# Fitting a helical minibinder to a FadR family regulator

This site on a FadR family transcriptional regulator from a Trueperaceae bacterium poses a problem of mixed chemistry. It is acidic at one end and has arginine and lysine toward the other, with small polar and aliphatic side chains in between. A binder has to meet all three kinds of surface at once. The structures here are computed, and every binding outcome is inferred from them without any measurement.

Target sequence: MSVFTRVDRSSVSDTVIDQIMALISTGALKSGDRLPTEHGLSEQLGVGRSSVREALKALEMLGLVTRRKEGSFVSAEMSMPALTKALYVDMLARELEIRHVYQVRRLLETELGELAVTNLEDDDLAELEALCLSMESTPDTDIQRHVKLDRQFHRTLSELAGNPVMTRLWEVTFEVLLEVRQRIPFTPQNIRHSDARHRVLLDALRERDPAKVRQTIAETLENGEARLVERLAQLEAENDGAA

Starting binder, 67 residues: MKKKTLKFMIAFYNGQAAKEIKEVEAEAAATGNYESGKHEIRFIQVRNRKRIKAAIKLYEASQARKQ

A model of the two together, with the target as the first chain:
């Protein structure tokens, strides 16, 4: 009797993932620690090597494990490298448009802002104000420092929403926008405008008005998208003229 | 959650904050952005306080379930 029974390999692999994540969360495995080999993990966990391999690939995709020639190592930071790579490839192939990125930004960031208001405490406002003051105290020509601080501001805001999945999706979207900005660089004027918008958003958060926060974010994104699209058109016109 | 797990989390957060502050100080010295660095250090300190508060709340919640 030839019977092909569906084997639930994802269930075994998920169990391996859960066990490794538990060891990391309890501190039994620390950042930078070398994991046992696939064979060693297979023996210690009592599972097939293919299931261990699948689990390690999933953990690597999550950013919890870094795989090198020397072995697999515990990572301190989670990410979604596969999704980021897919969006990056679409960007390079010019299948990704600025409006599509901003469509996702509008969806995520307006919702993150509204949810943040419901969880907002005084220390959160102090944290965001410290970032605003740091940005305002940075010369507008120090682009990399402004980008670092902007990332921290929006990451902090995203974490206040209380949904770590949304925070990770926001990080992917931010990485895509950084790729756009490699081709359409920030100017000091862009930086001054951005700093001003962070201050406006902080003021809206202090009022604890979810609709005003949503509106402030939406306006900032609409204006930012329009300026980016206009700048791209200018760069394309310059290149066509030069050819 | 065990009490020694809480102590480890607090020590880890304090160590991360100290490392980040040293990095900001080094960047400020290299760039001259001392006022900006001072505000970023304030951000790190507030964030660290929040992280420690959250860890303590998690520990306290775990102890309430045992009763």
């Amino acid at each position: 009797m030839s019977v092909f029974t569906r084997v639930d390999r994802s269930s075994v692999s998920d169990t391996v993932i859960d066990q490794i994540m538990a060891l990391i969360s309890t501190g039994a495995l620390k950042s930078g620690d070398r994991l046992p080999t696939e064979h060693g993990l297979s023996e210690q966990l009592g599972v097939g090597r293919s299931s261990v391999r699948e689990a390690l690939k999933a953990l690597e995709m999550l950013g919890l494990v870094t795989r090198r020639k020397e072995g697999s190592f515990v990572s301190a930071e989670m990410s979604m490298p596969a999704l980021t790579k897919a969006l990056y490839v679409d960007m390079l192939a010019r299948e990704l448009e600025i409006r599509h990125v901003y469509q996702v930004r509008r969806l995520l960031e307006t919702e993150l802002g509204e949810l943040a208001v419901t969880n907002l405490e005084d220390d959160d406002l102090a944290e965001l104000e410290a970032l605003c003051l740091s940005m305002e105290s940075t010369p507008d020509t120090d682009i990399q420092r402004h980008v670092k601080l902007d990332r921290q501001f929006h990451r902090t805001l995203s974490e206040l929403a209380g949904n770590p999945v949304m925070t990770r999706l926001w990080e992917v979207t931010f990485e895509v926008l950084l790729e756009v900005r490699q081709r359409i660089p920030f100017t000091p004027q862009n930086i001054r405008h951005s700093d001003a918008r962070h201050r406006v958003l902080l003021d809206a958060l202090r009022e604890r008005d979810p609709a005003k926060v949503r509106q402030t974010i939406a306006e900032t994104l609409e204006n930012g998208e329009a300026r980016l699209v206009e700048r791209l058109a200018q760069l394309e016109a310059e290149n066509d003229g030069a050819a | 959650m065990k009490k020694k797990t809480l102590k480890f989390m607090i020590a880890f957060y304090n160590g991360q904050a100290a490392k980040e502050i040293k990095e900001v100080e080094a960047e400020a010295a290299a760039t001259g952005n001392y006022e900006s660095g001072k505000h970023e250090i304030r951000f790190i300190q507030v964030r660290n306080r929040k992280r420690i508060k959250a860890a303590i709340k998690l520990y306290e919640a775990s102890q309430a379930r045992k009763q």

The binder lays its second helix along the site, with support from its first helix and the connecting loop. Each round modifies the best design so far and is compared with it.

## The second helix

Round 1 combines S36V and V46P, and the modelled interaction gets much weaker. Binder S36 hydrogen-bonds to target S134, T138 and R145, while V46 rests against target D123 and E127. The variant has no reliable docked position. Valine lacks the hydroxyl and proline tends to disrupt a helix, so either could be responsible.

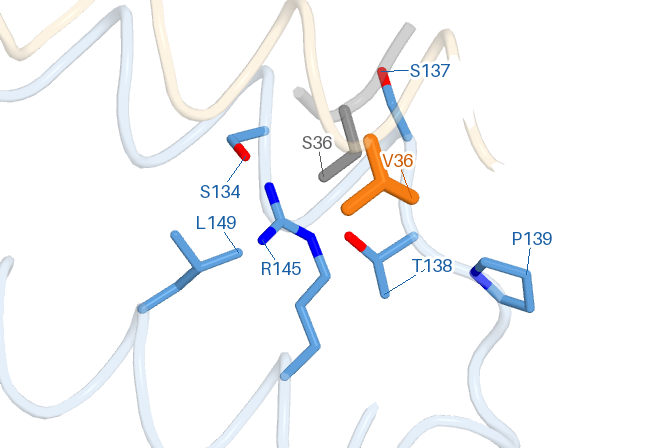
S36V overlaid on the earlier pose near S134, T138 and R145, with the old side chain gray, the new one orange and target residues blue. Each close-up shows one of several predicted models, with close polar atoms joined by dashes; the description keeps to bonds found in a majority of the models.

In round 2, G37N lowers predicted affinity. The glycine only grazes target R145, whereas asparagine hydrogen-bonds to it. The added bond does not explain the loss, though it may come at a cost in local geometry.

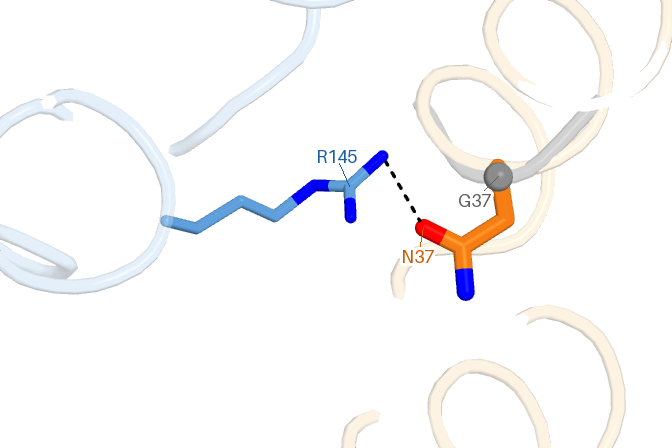
G37N beside target R145.

## The first helix

Round 3 pairs F8N with A11K, and the calculation favors the result. Binder F8 only brushes target K30, and N8, A11 and K11 make no persistent target contact. The interface therefore offers no clear explanation, and neither substitution can be credited alone. Both are carried forward.

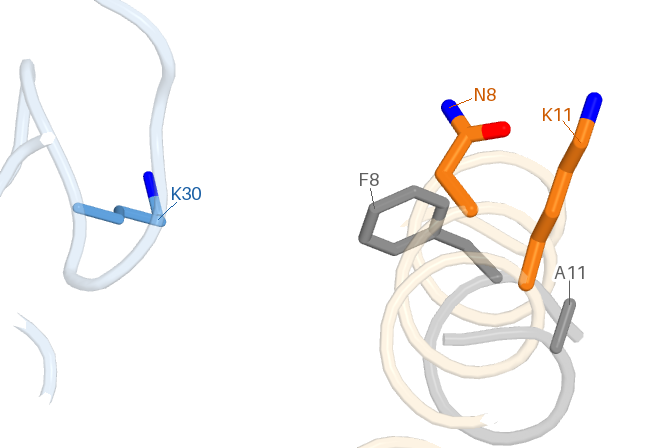
F8N and A11K, shown with target K30.

## The charged patches

With E40R in round 4, predicted affinity falls sharply. Binder E40 forms salt bridges with target R145 and K148 and lies against L149. Arginine would bring positive charge to an already positive patch, a likely reason the variant finds no convincing placement.

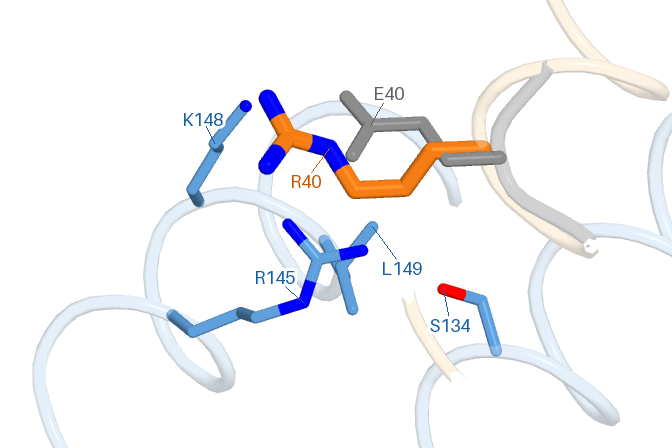
E40R overlaid on the earlier pose near target R145, K148 and L149.

R49Y, in round 5, is strongly disfavored by the calculation. Binder R49 makes a salt bridge with target D123 at the acidic end. A neutral tyrosine cannot replace that charge pairing, which may be why the docking becomes uncertain.

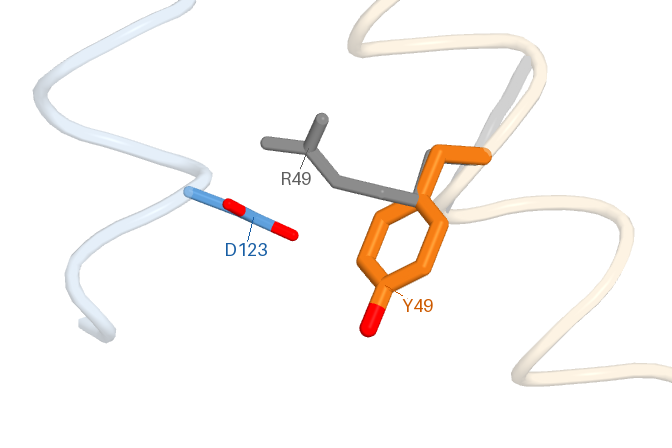
R49Y overlaid on the earlier pose beside target D123.

Round 6 brings E27Y, and the modelled interaction gets stronger. The glutamate, on the binder's first helix, forms salt bridges with target R145 and K148. Tyrosine gives these up, but lies against R145 and hydrogen-bonds to both it and target D142. A ring with a hydroxyl plausibly suits these oppositely charged neighbors better than a carboxylate does.

Elsewhere, binder N33 gains contact with target P139, binder S36 loses its packing against target S134, and binder K19 is no longer near the like-charged target R68. These shifts may also contribute. Y27 joins N8 and K11 in the best design so far.

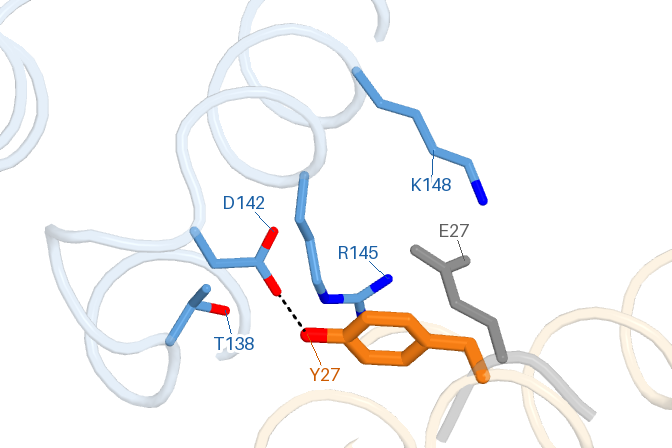
E27Y among target T138, D142, R145 and K148.

## The surface from E127 to T138

In round 7, E35F greatly reduces predicted affinity. Binder E35, near the start of the second helix, sits against target S137, and with phenylalanine the binder cannot be placed with confidence. A bulky nonpolar ring may fit this polar edge poorly.

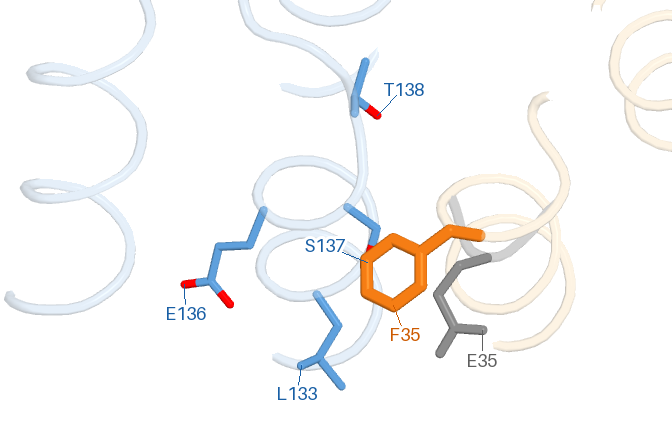
E35F overlaid on the earlier pose near target L133, E136, S137 and T138.

Round 8 tests E35H, and the modelled interaction weakens, though less severely. Histidine keeps only a glancing contact with target S137, and binder K19 again approaches target R68. Both replacements at 35 add a ring and remove a negative charge, so glutamate's flexibility or its charge could be what matters.

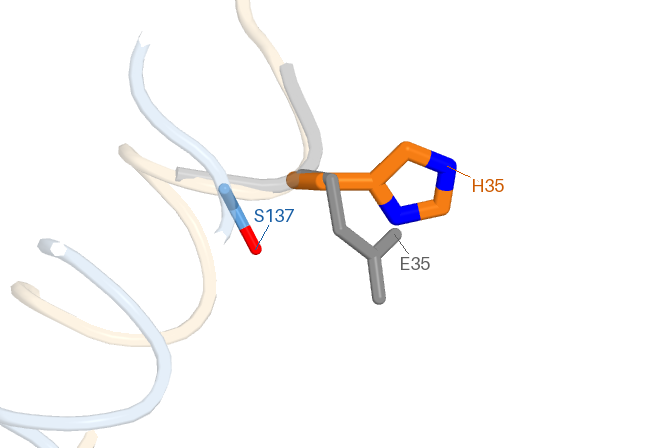
E35H beside target S137.

F43Y, in round 9, leaves predicted affinity essentially unchanged. Both rings lie against target E127, L131 and Q152, so there seems to be room for the hydroxyl. Binder E40 gains a hydrogen bond to Q152 without a clear benefit, and F43 stays.

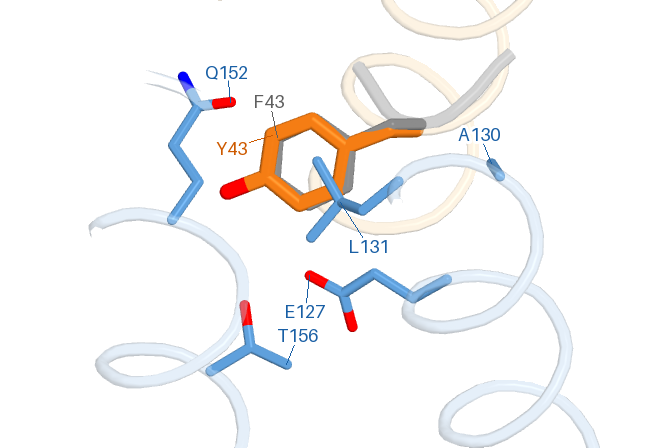
F43Y among target E127, L131 and Q152.

Round 10 introduces S36D, which the calculation heavily disfavors. Serine's hydrogen bonds to target S134, T138 and R145 have no dependable counterpart, since the variant's position is unresolved. Aspartate might seem a good partner for R145, but like valine it is larger than serine and lacks the hydroxyl. This snug spot probably needs both small size and a hydrogen-bond donor.

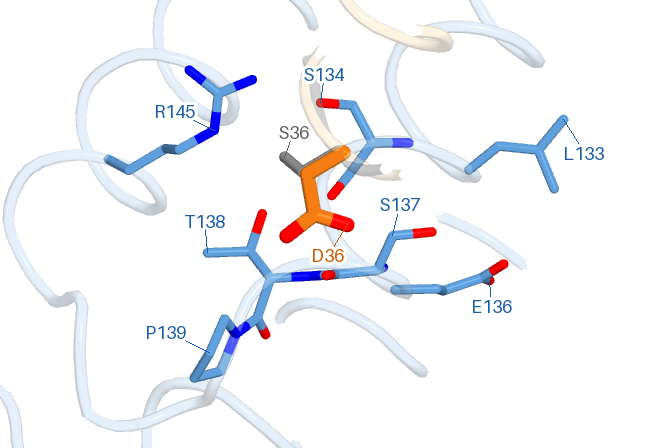
S36D overlaid on the earlier pose near target S134, S137, T138 and R145.

## The flanks and core of the interface

Round 11 combines Y27N and R47E, and the modelled interaction becomes far weaker. Binder Y27 engages target D142 and R145, while R47 lies against target E127. No trustworthy complex emerges. Asparagine may be too short to stand in for tyrosine, and glutamate at 47 may repel E127, but the two effects cannot be separated.

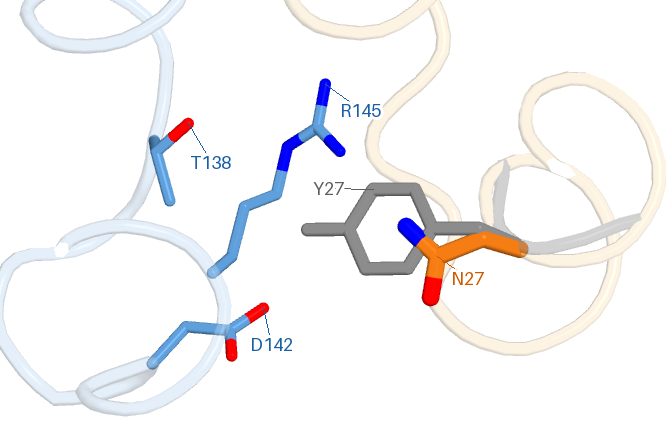
Y27N overlaid on the earlier pose near target T138, D142 and R145.

In round 12, F12Y makes little difference to predicted affinity. Binder F12 rests on the target loop at S31 and G32, whereas tyrosine just skims S31. This outlying contact appears forgiving, and F12 is retained.

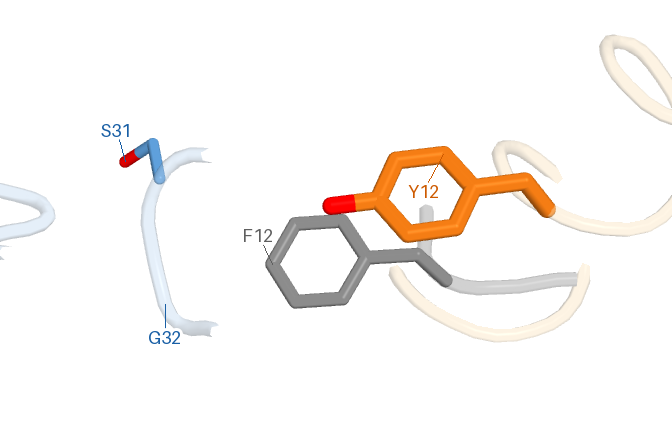
F12Y beside target S31 and G32.

E40S, in round 13, causes a steep drop in predicted affinity. Serine cannot make E40's salt bridges to target R145 and K148, and the docking is again unreliable. Since a neutral residue is disfavored as well as a positive one, the carboxylate itself seems to be needed.

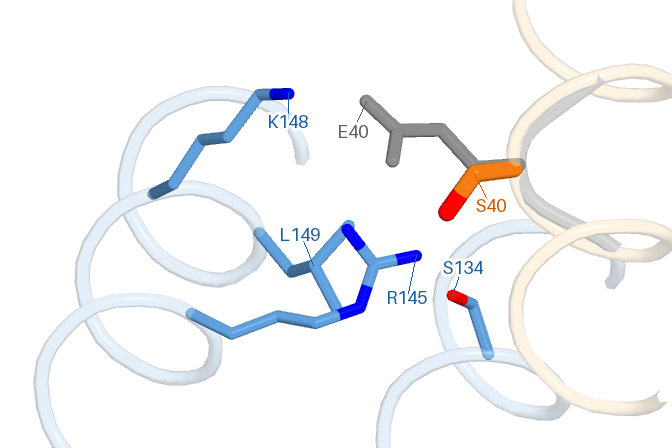
E40S overlaid on the earlier pose near target R145, K148 and L149.

Round 14 joins Y27F to F43M, a pair strongly disfavored by the calculation. The first removes the hydroxyl available to target D142 and R145, and the second removes the ring lying on target E127, L131 and Q152. Either loss could account for the poorly defined complex.

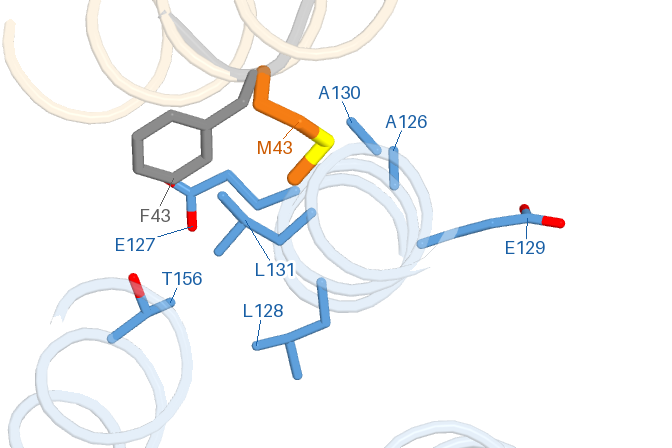
F43M overlaid on the earlier pose near target E127, A130, L131 and T156.

With K50V in round 15, the modelled interaction weakens drastically. Binder K50 lies along target D123 and E127 and forms salt bridges with D124 and E127. Valine has neither the reach nor the charge, which probably explains why no well-defined binding mode remains.

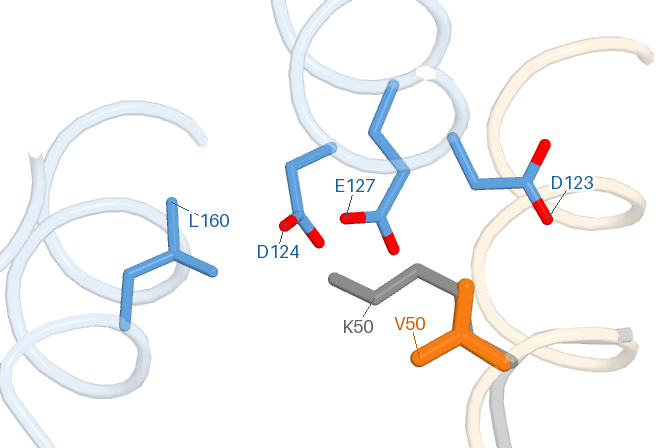
K50V overlaid on the earlier pose near target D123, D124 and E127.

Round 16 makes F43L, and predicted affinity decreases by a large margin. Phenylalanine spans target E127, L131 and Q152, but the leucine variant cannot be docked convincingly. Given that tyrosine is tolerated, the position seems to need a broad aromatic face rather than hydrophobicity alone.

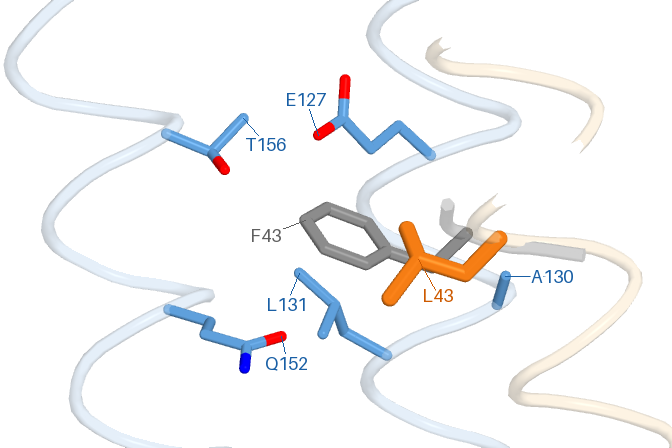
F43L near target E127, L131 and Q152.

## What the target asks of a binder

The best design overall carries F8N, A11K and E27Y. The calculation favors it over the start and predicts its interface with confidence.

Final sequence: MKKKTLKNMIKFYNGQAAKEIKEVEAYAAATGNYESGKHEIRFIQVRNRKRIKAAIKLYEASQARKQ

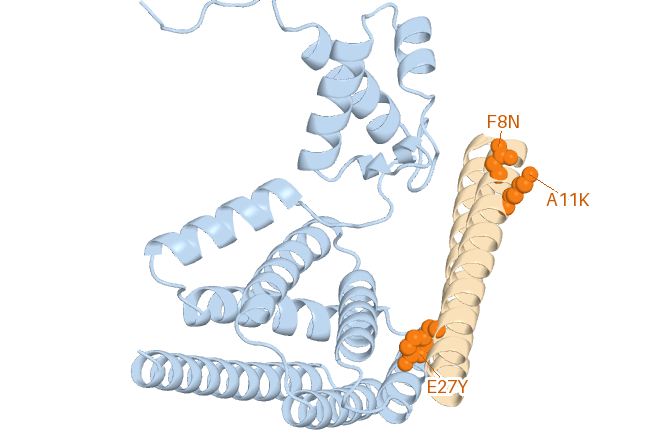
The final complex, with the target pale blue, the binder pale orange and the side chains that differ from the start as orange spheres.

The predictions favor a second helix that matches each zone of the site. At the acidic end, they favor long, positive side chains at binder positions 49 and 50, facing target D123, D124 and E127. In the middle, position 43 needs an aromatic ring over target L131, either phenylalanine or tyrosine. Toward the basic end, they favor glutamate at 40 for target R145 and K148, serine at 36 for target S134, T138 and R145, and glutamate at 35 and glycine at 37 over the replacements tried.

On the first helix, tyrosine at 27 is favored over glutamate against target D142 and R145. N8 and K11 are favored as a pair, without an evident interface role.

The predictions argue against removing the charge at 40, 49 or 50, enlarging S36, putting a ring at 35, or trading the ring at 43 for leucine. They also give no reason to chase extra hydrogen bonds for their own sake, since those gained with G37N and F43Y bring no computed improvement.